User: The target is a bacterial type II toxin-antitoxin system HicA family toxin.

Target sequence: MTRKAKLYAKARVNPRGLRFAEFVALVKAFGFAFDHQTGSHRIHKHATIGRIVNVQPASDGKAKAVQVRAFLAIIERYGLSLEDEG

Starting nanobody, numbered sequentially along the chain: QVQLVESGGGLVQAGGSLRLSCGASGTISNIYYMGWYRQASGKQRELVASILSDGGTVYADSVKGRFTISRDNAKNTVYLQMNSLKPEDTAVYYCKATELSGGGTYPYWGQGTQVTVSS

Backbone model:
Amino acid sequence: MTRKAKLYAKARVNPRGLRFAEFVALVKAFGFAFDHQTGSHRIHKHATIGRIVNVQPASDGKAKAVQVRAFLAIIERYGLSLEDEG
Amino acid sequence: QVQLVESGGGLVQAGGSLRLSCGASGTISNIYYMGWYRQASGKQRELVASILSDGGTVYADSVKGRFTISRDNAKNTVYLQMNSLKPEDTAVYYCKATELSGGGTYPYWGQGTQVTVSS
């Protein structure tokens, strides 16, 4: 299982356990790219589906669970897949 | 191995209609997502419409009210009914299917079918 696949599995099993850097890596692994930042809000955009994902650190250095769950819903809704998509 | 085959593209006058079809073949157990994307010359590929196995749909704002996506799960086939076509709908249209397998999601893409809308 690749590092990116392990991150995806971790996010599905325990959204609250994902560190901020892990969530950023996972968002990029699904084809989102950093677009801009407003305050603590780091906005990533997927050019093909036209959706954005907001990524902010929680006070404990983890990702915000609500943002992880919202991201997972986007993955499911738009049929996105990890890297190396043709 | 899944193979996607698009059909139904062609040349049509503005205001006309086309129906695209995409069949998924091969040994697949769980295609939960099927969708249509398009790429006009010199532009990035964009989502047009998608449909989940439970019937949930998404449409790009530019096609809402004109295009309708539907799905025949028994045939592993997705359709795109395109009405009131405009020259700006001219593009290569690609079918996508996403398989859920082994804790992961796996995409399959068709080779594309050309849609040309003349004024």

All structures and binding outcomes here are computed predictions rather than measurements.

The first trial is Y32Q in the binder's CDR1, where Tyr32 rests against the target's Glu76 and Gly79. What happens?

Expert: It is expected to hurt badly, so the starting design remains the baseline. No reliable binding arrangement emerges. At this stage the interface may depend on the broad aromatic surface that glutamine lacks.

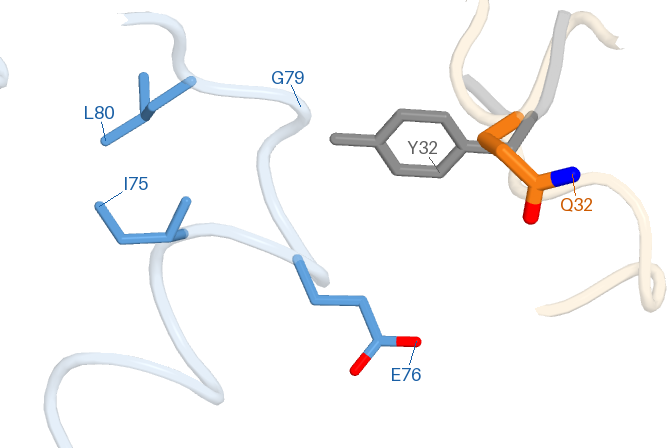
Y32Q laid onto the earlier pose near target Glu76 and Gly79, with the old side chain gray, the new one orange and target residues blue. Only one of the repeated predictions is pictured each time, with dashes for its possible hydrogen bonds; the text follows the consensus of the predictions, so the two can differ.

User: What about G102D with T105P in CDR3? Gly102 has no lasting contact, while Thr105 hydrogen-bonds to the target's Leu80 backbone and touches Ser81.

Expert: The pair is predicted to bind more tightly and becomes the baseline. Pro105 gives up the hydrogen bond but lies against the target's Tyr8 and Ser81. Asp102 finds no partner, and binder Gly103 loses its backbone bond to target Arg12. Proline may stiffen the loop while offering Tyr8 a nonpolar ring, though neither mutation is tested alone.

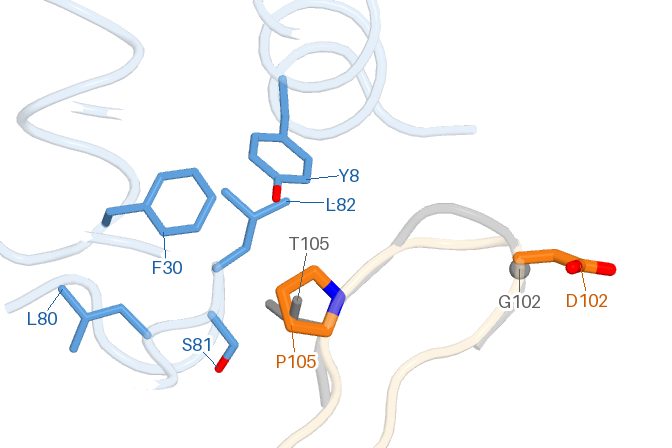
T105P and G102D with target Tyr8, Phe30, Leu80 and Ser81.

User: How do Y33K and K96F fare together? Tyr33 in CDR1 covers the target's Tyr78 and Gly79 and bonds to the Tyr78 backbone. Lys96 in CDR3 bonds to the target's Gly79 backbone.

Expert: They are computed to be very unfavorable, leaving no trustworthy complex, and are dropped. Phenylalanine cannot donate lysine's hydrogen bond, and lysine cannot reproduce tyrosine's flat ring. Either loss could be responsible.

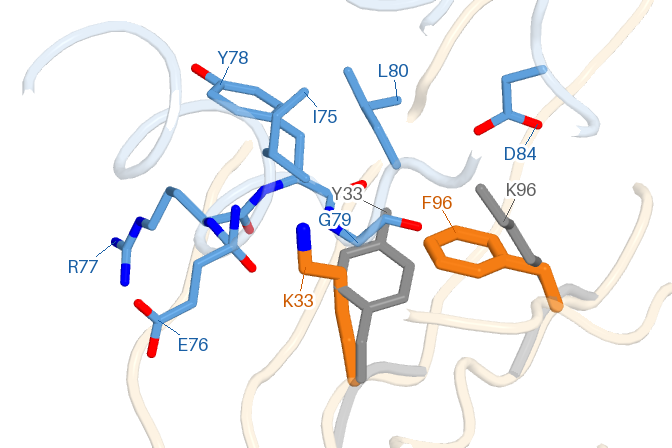
Y33K and K96F laid onto the earlier pose near target Arg77, Tyr78 and Gly79.

User: And G56S in CDR2, where the glycine only grazes the target's Arg77?

Expert: The prediction is essentially unchanged, as is the baseline. Ser56 makes no consistent contact, suggesting that this position lies at the margin of the interface.

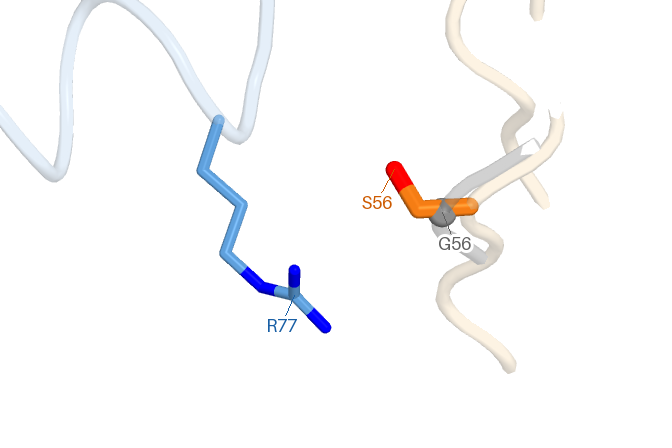
G56S beside target Arg77.

User: Leu100 in CDR3 has no regular partner on the target. What does L100Y do?

Expert: This mutation is expected to help and is carried forward. Tyr100 lies against the target's Ile75, Glu76 and Gly79 and hydrogen-bonds to the backbones of Ile75 and Leu80. Binder Lys96 also gains a bond to target Ser81, and binder Pro105 reaches target Phe30. Tyrosine probably suits the end of this helix because it combines a packing surface with a hydroxyl that can reach exposed backbone.

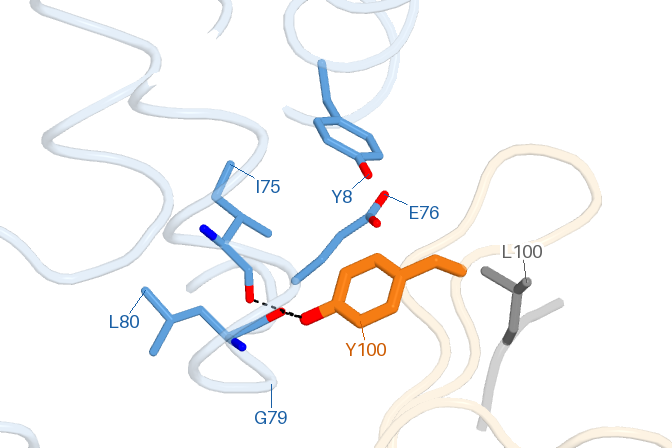
L100Y with target Ile75, Glu76, Gly79 and Leu80.

User: What comes of V58P in CDR2? Val58 sits against the target's Tyr78.

Expert: The variant is predicted to bind far more weakly and is set aside. Pro58 loses that contact. In the binder's framework, Tyr37 separates from target Thr48, and Leu47 loses both its backbone bond to Thr48 and its contact with Tyr78. A new backbone bond from binder Ser101 to target Arg12 does not compensate. Proline may distort the strand and dislodge this whole side of the interface.

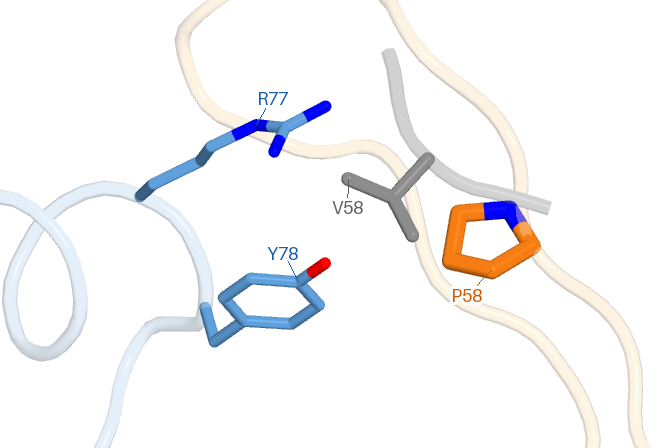
V58P beside target Arg77 and Tyr78.

User: Thr98 in CDR3 touches the target's Gly79 and bonds to its backbone. How does T98R compare?

Expert: It is computed to be strongly unfavorable and is not kept. Arg98 contacts the target's Gly79, Leu80 and Ser81 and bonds to the Leu80 backbone, but the binder shifts. Its Tyr100 lets go of target Ile75, and its Lys96 loses the bond to Ser81. The long side chain probably makes room for itself at its neighbors' expense.

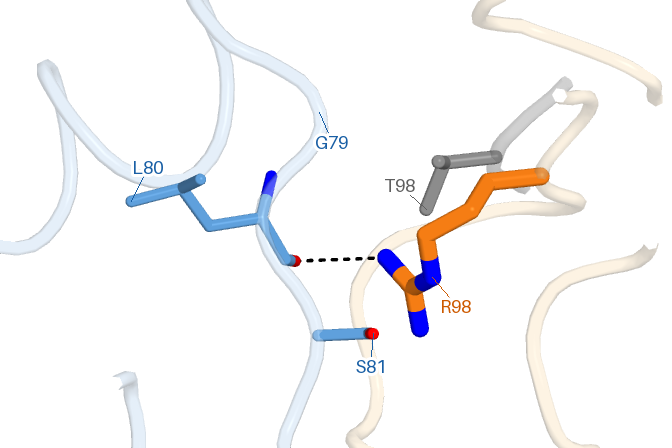
T98R with target Gly79, Leu80 and Ser81.

User: Next are G104L and P107S in CDR3. Gly104 brushes the target's Tyr8 and Arg12, and Pro107 leans on its Ser81. What is the result?

Expert: Tighter binding is predicted, and both join the baseline. Leu104 settles against the target's Ala5 and Tyr8, while Ser107 hydrogen-bonds to Ser81 and the Gly79 backbone. Binder Tyr33 gains contact with target Arg77, and binder Gly103 recovers its bond to Arg12, although the Lys96 bond to Ser81 and the Tyr100 contacts with Ile75 disappear. A nonpolar group on the helix and a small hydroxyl beside the loop both plausibly contribute, but their shares cannot be separated.

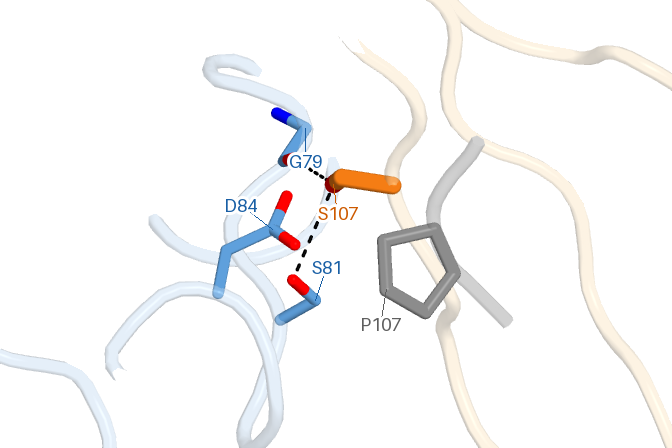
P107S with target Gly79, Ser81 and Asp84.

User: Binder Val58 now touches both Arg77 and Tyr78 of the target. What about V58D?

Expert: It is expected to hurt severely, and the baseline stands. The complex has no dependable predicted arrangement. Although aspartate could pair with Arg77, in this setting that apparently does not repay the loss of nonpolar contact and the cost of partly burying a charge.

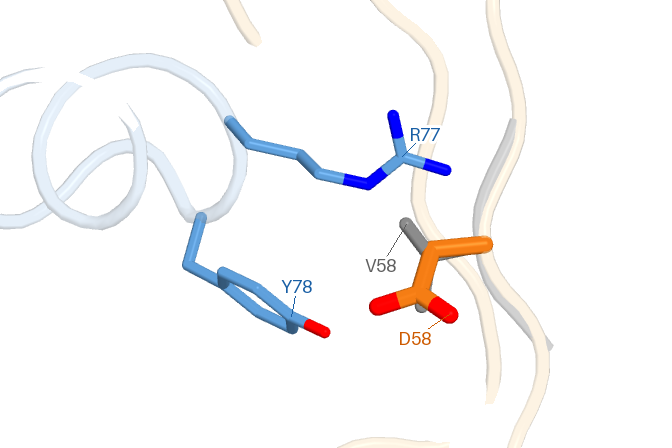
V58D laid onto the earlier pose near target Arg77 and Tyr78.

User: How does Y32Q fare on the present baseline, where Tyr32 touches only the target's Glu76?

Expert: This time it is computed to be about neutral, and it is not adopted. Gln32 makes just a glancing contact with Glu76. The mutations accumulated in CDR3 may now hold the binder well enough to make this ring dispensable, so a mutation's effect can depend on the design around it.

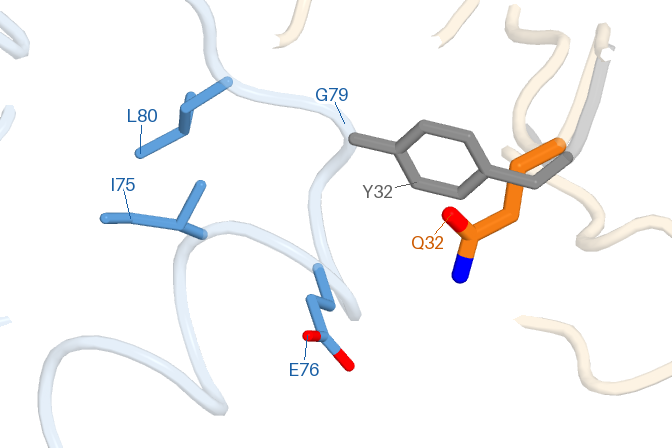
Y32Q with target Ile75, Glu76, Gly79 and Leu80.

User: Suppose V58D comes with S101R. Val58 lies against the target's Arg77 and Tyr78, and Ser101 in CDR3 has no stable contact.

Expert: Much weaker binding is predicted, with no convincing placement of the binder, so neither is kept. V58D alone already behaves this way. Arg101 does not rescue it, and its own effect remains unknown.

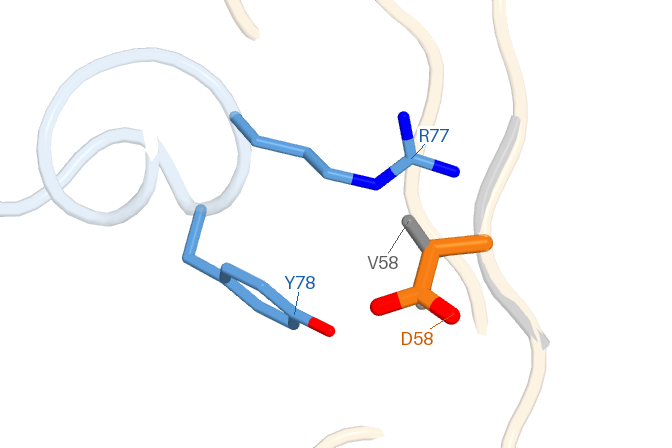
V58D laid onto the earlier pose beside target Arg77 and Tyr78.

User: What does L52I do in CDR2, where leucine rests on the target's Arg77?

Expert: It is expected to make little difference, and the baseline keeps leucine. Ile52 maintains the contact. Either nonpolar shape seems able to lie along the hydrocarbon part of the arginine.

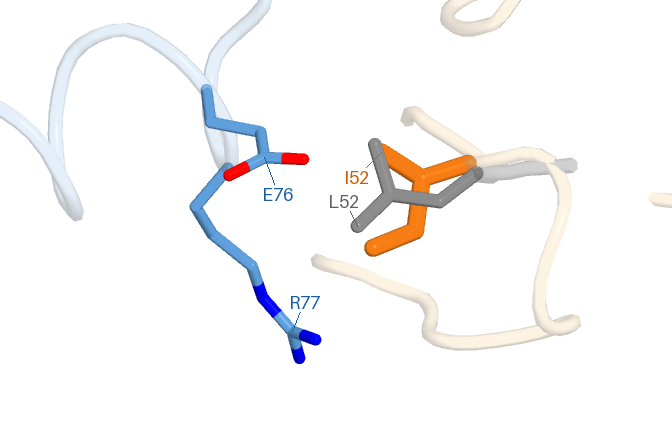
L52I with target Glu76 and Arg77.

User: And P105L? The binder's Pro105 touches the target's Tyr8, Phe30 and Ser81.

Expert: That is computed to be highly unfavorable and is discarded. No well-defined complex results, so nonpolar character alone is evidently insufficient. Leucine may be too large for a spot that accepts threonine and favors proline, and it also removes the ring's restraint on the loop.

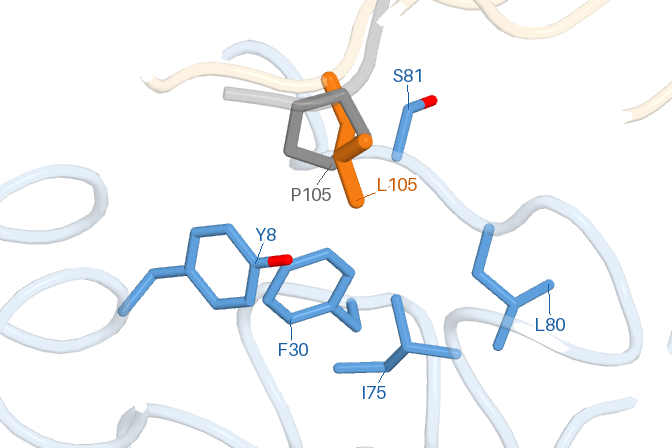
P105L laid onto the earlier pose near target Tyr8, Phe30 and Ser81.

User: What if N30G accompanies V58D? Asn30 in CDR1 makes no persistent contact, while Val58 meets the target's Arg77 and Tyr78.

Expert: The combination is expected to hurt greatly and is left behind. The binder's position on the target becomes uncertain. Asp58 is enough to account for that, so little can be concluded about Gly30.

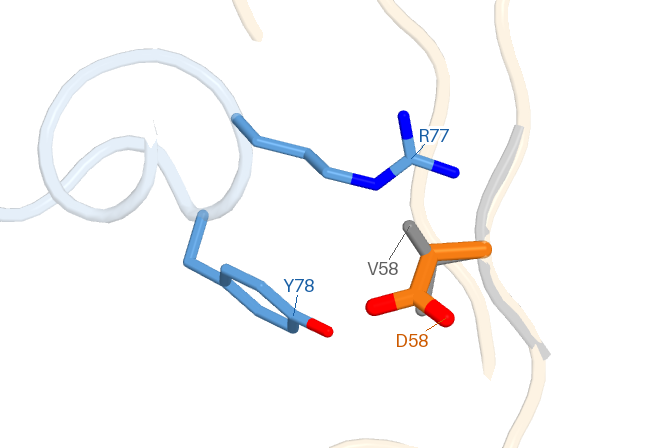
V58D laid onto the earlier pose, with target Arg77 and Tyr78 drawn.

User: How about T98Y, replacing the threonine that touches and hydrogen-bonds to the target's Gly79?

Expert: This variant is predicted to bind much more weakly, and Thr98 stays. No credible docking arrangement is found. Together with the arginine result, this suggests that the space against Gly79 is too tight for a large side chain, even one able to hydrogen-bond.

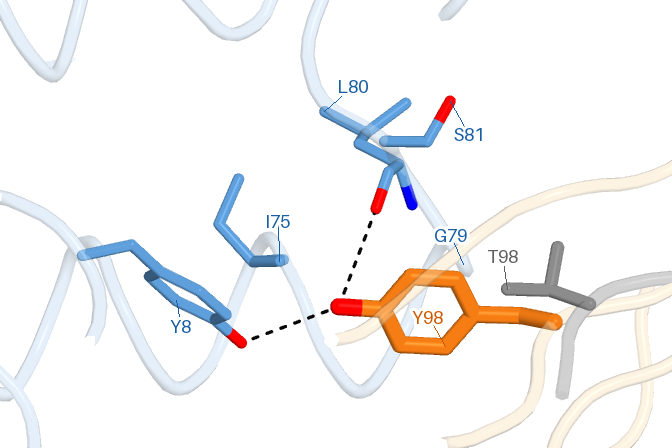
T98Y laid onto the earlier pose near target Gly79, Leu80 and Ser81.

User: Consider V58D with E99V. Val58 contacts the target's Arg77 and Tyr78, and Glu99 in CDR3 has no consistent partner.

Expert: The pair is computed to be very unfavorable and is not retained. Asp58 does form a salt bridge with Arg77, and binder Tyr100 bonds to target Glu76, while Val99 stays uninvolved. However, position 58 no longer touches Tyr78, and binder Thr57 loses its backbone bond to Arg77. The salt bridge may be worth less than what it displaces.

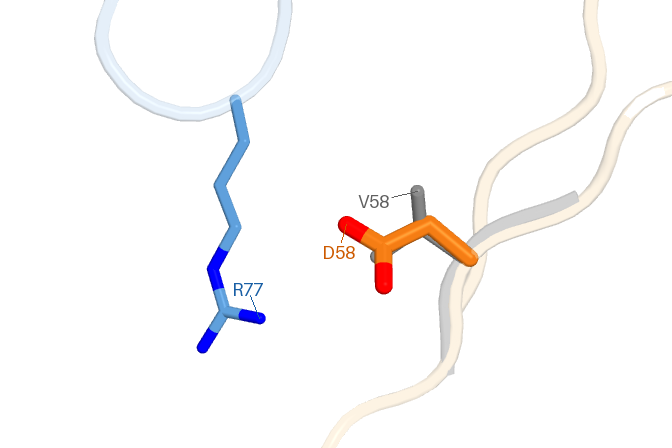
V58D beside target Arg77, with the old binder laid onto the new pose.

User: And V58D with D54S, both in CDR2? Val58 has the same two partners, and Asp54 has no lasting target contact.

Expert: Predicted binding is about level with the baseline, which stays in place. Asp58 forms the salt bridge with target Arg77 and also keeps contact with Tyr78, though the bond from binder Thr57 is again lost. Ser54 does not engage the target, yet it offsets the large penalty of V58D alone. Removing a nearby negative charge may make Asp58 easier to accommodate, but the contacts do not establish that.

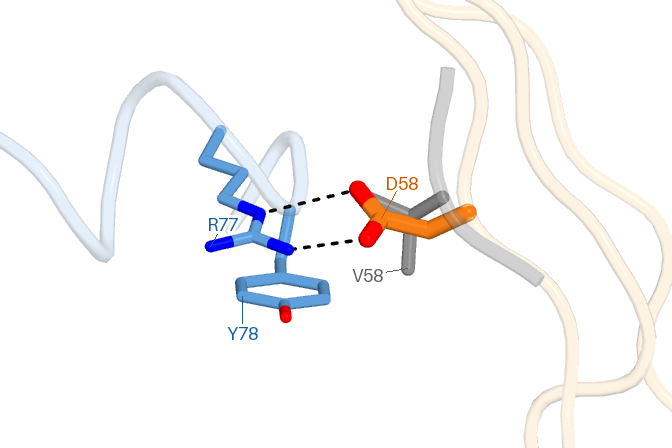
V58D with target Arg77 and Tyr78.

User: What happens with Y32W and K96R? Tyr32 touches the target's Glu76, and Lys96 bonds to its Gly79 backbone.

Expert: The expected effect is negligible, so the baseline holds. Trp32 covers Glu76 and Gly79 and bonds to the Glu76 backbone, while Arg96 bonds to the backbones of target Tyr78 and Gly79. Binder Gly103 loses its bond to target Arg12. Both substitutions preserve the original chemistry, which probably explains the tolerance, but the added contacts bring no net predicted gain.

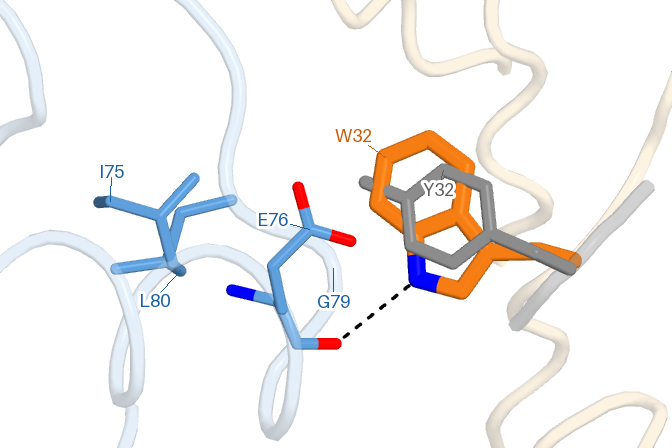
Y32W with target Ile75, Glu76, Gly79 and Leu80.

User: What about Y33R with P105V? Tyr33 spans the target's Arg77, Tyr78 and Gly79 and bonds to the Tyr78 backbone. Pro105 meets the target's Tyr8, Phe30 and Ser81.

Expert: Far weaker binding is predicted, without a reliable complex, and both are dropped. Arginine would put a positive charge near target Arg77 in place of an aromatic ring, while valine would remove proline's restraint on the loop. Either or both could be at fault.

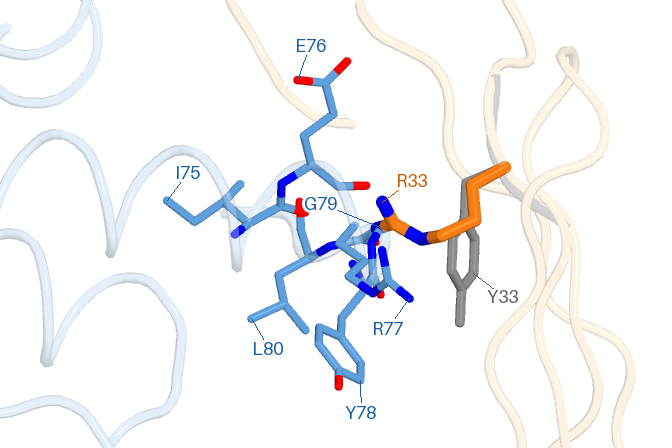
Y33R laid onto the earlier pose near target Arg77, Tyr78 and Gly79.

User: Which design is best overall?

Expert: It is the baseline from the eighth trial, carrying L100Y, G102D, G104L, T105P and P107S, all in CDR3. It is predicted to bind far more tightly than the starting design, with a confidently modelled interface.

Final sequence: QVQLVESGGGLVQAGGSLRLSCGASGTISNIYYMGWYRQASGKQRELVASILSDGGTVYADSVKGRFTISRDNAKNTVYLQMNSLKPEDTAVYYCKATEYSDGLPYSYWGQGTQVTVSS

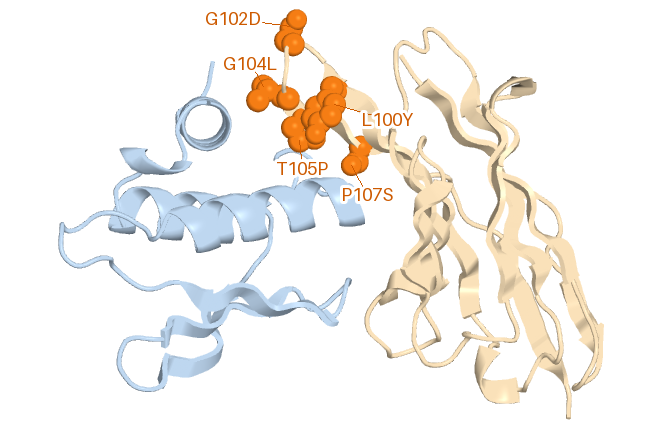
The whole final complex, with the target pale blue, the binder pale orange and the side chains that differ from the start as orange spheres.

User: What does this target want from a binder?

Expert: The predictions favor a close fit around the target's Arg77 to Ser81, where a helix ends and exposes its backbone. On the binder, that means an aromatic Tyr33, a hydrogen-bond donor such as lysine or arginine at 96, and small hydroxyl-bearing residues at 98 and 107. Tyrosine at 100 is favorable when introduced, although it is not among the final design's main contacts.

On one flank, the predictions favor leucine at binder position 104 and proline at 105, covering the target's Ala5, Tyr8 and Phe30. On the other, they favor valine at 58 against target Arg77 and Tyr78, with leucine or isoleucine at 52. The framework's Tyr37 and Leu47 complete that side at target Thr48. Position 56 accepts serine, and position 32 becomes tolerant once CDR3 is improved.

The predictions argue against bulky residues at 98, leucine at 105 and proline at 58. Aspartate at 58 only breaks even, and only alongside D54S. A positive charge at 33 also looks risky, though it appears only with other mutations. An added salt bridge or hydrogen bond is no guarantee of tighter predicted binding when it disturbs the contacts already in place.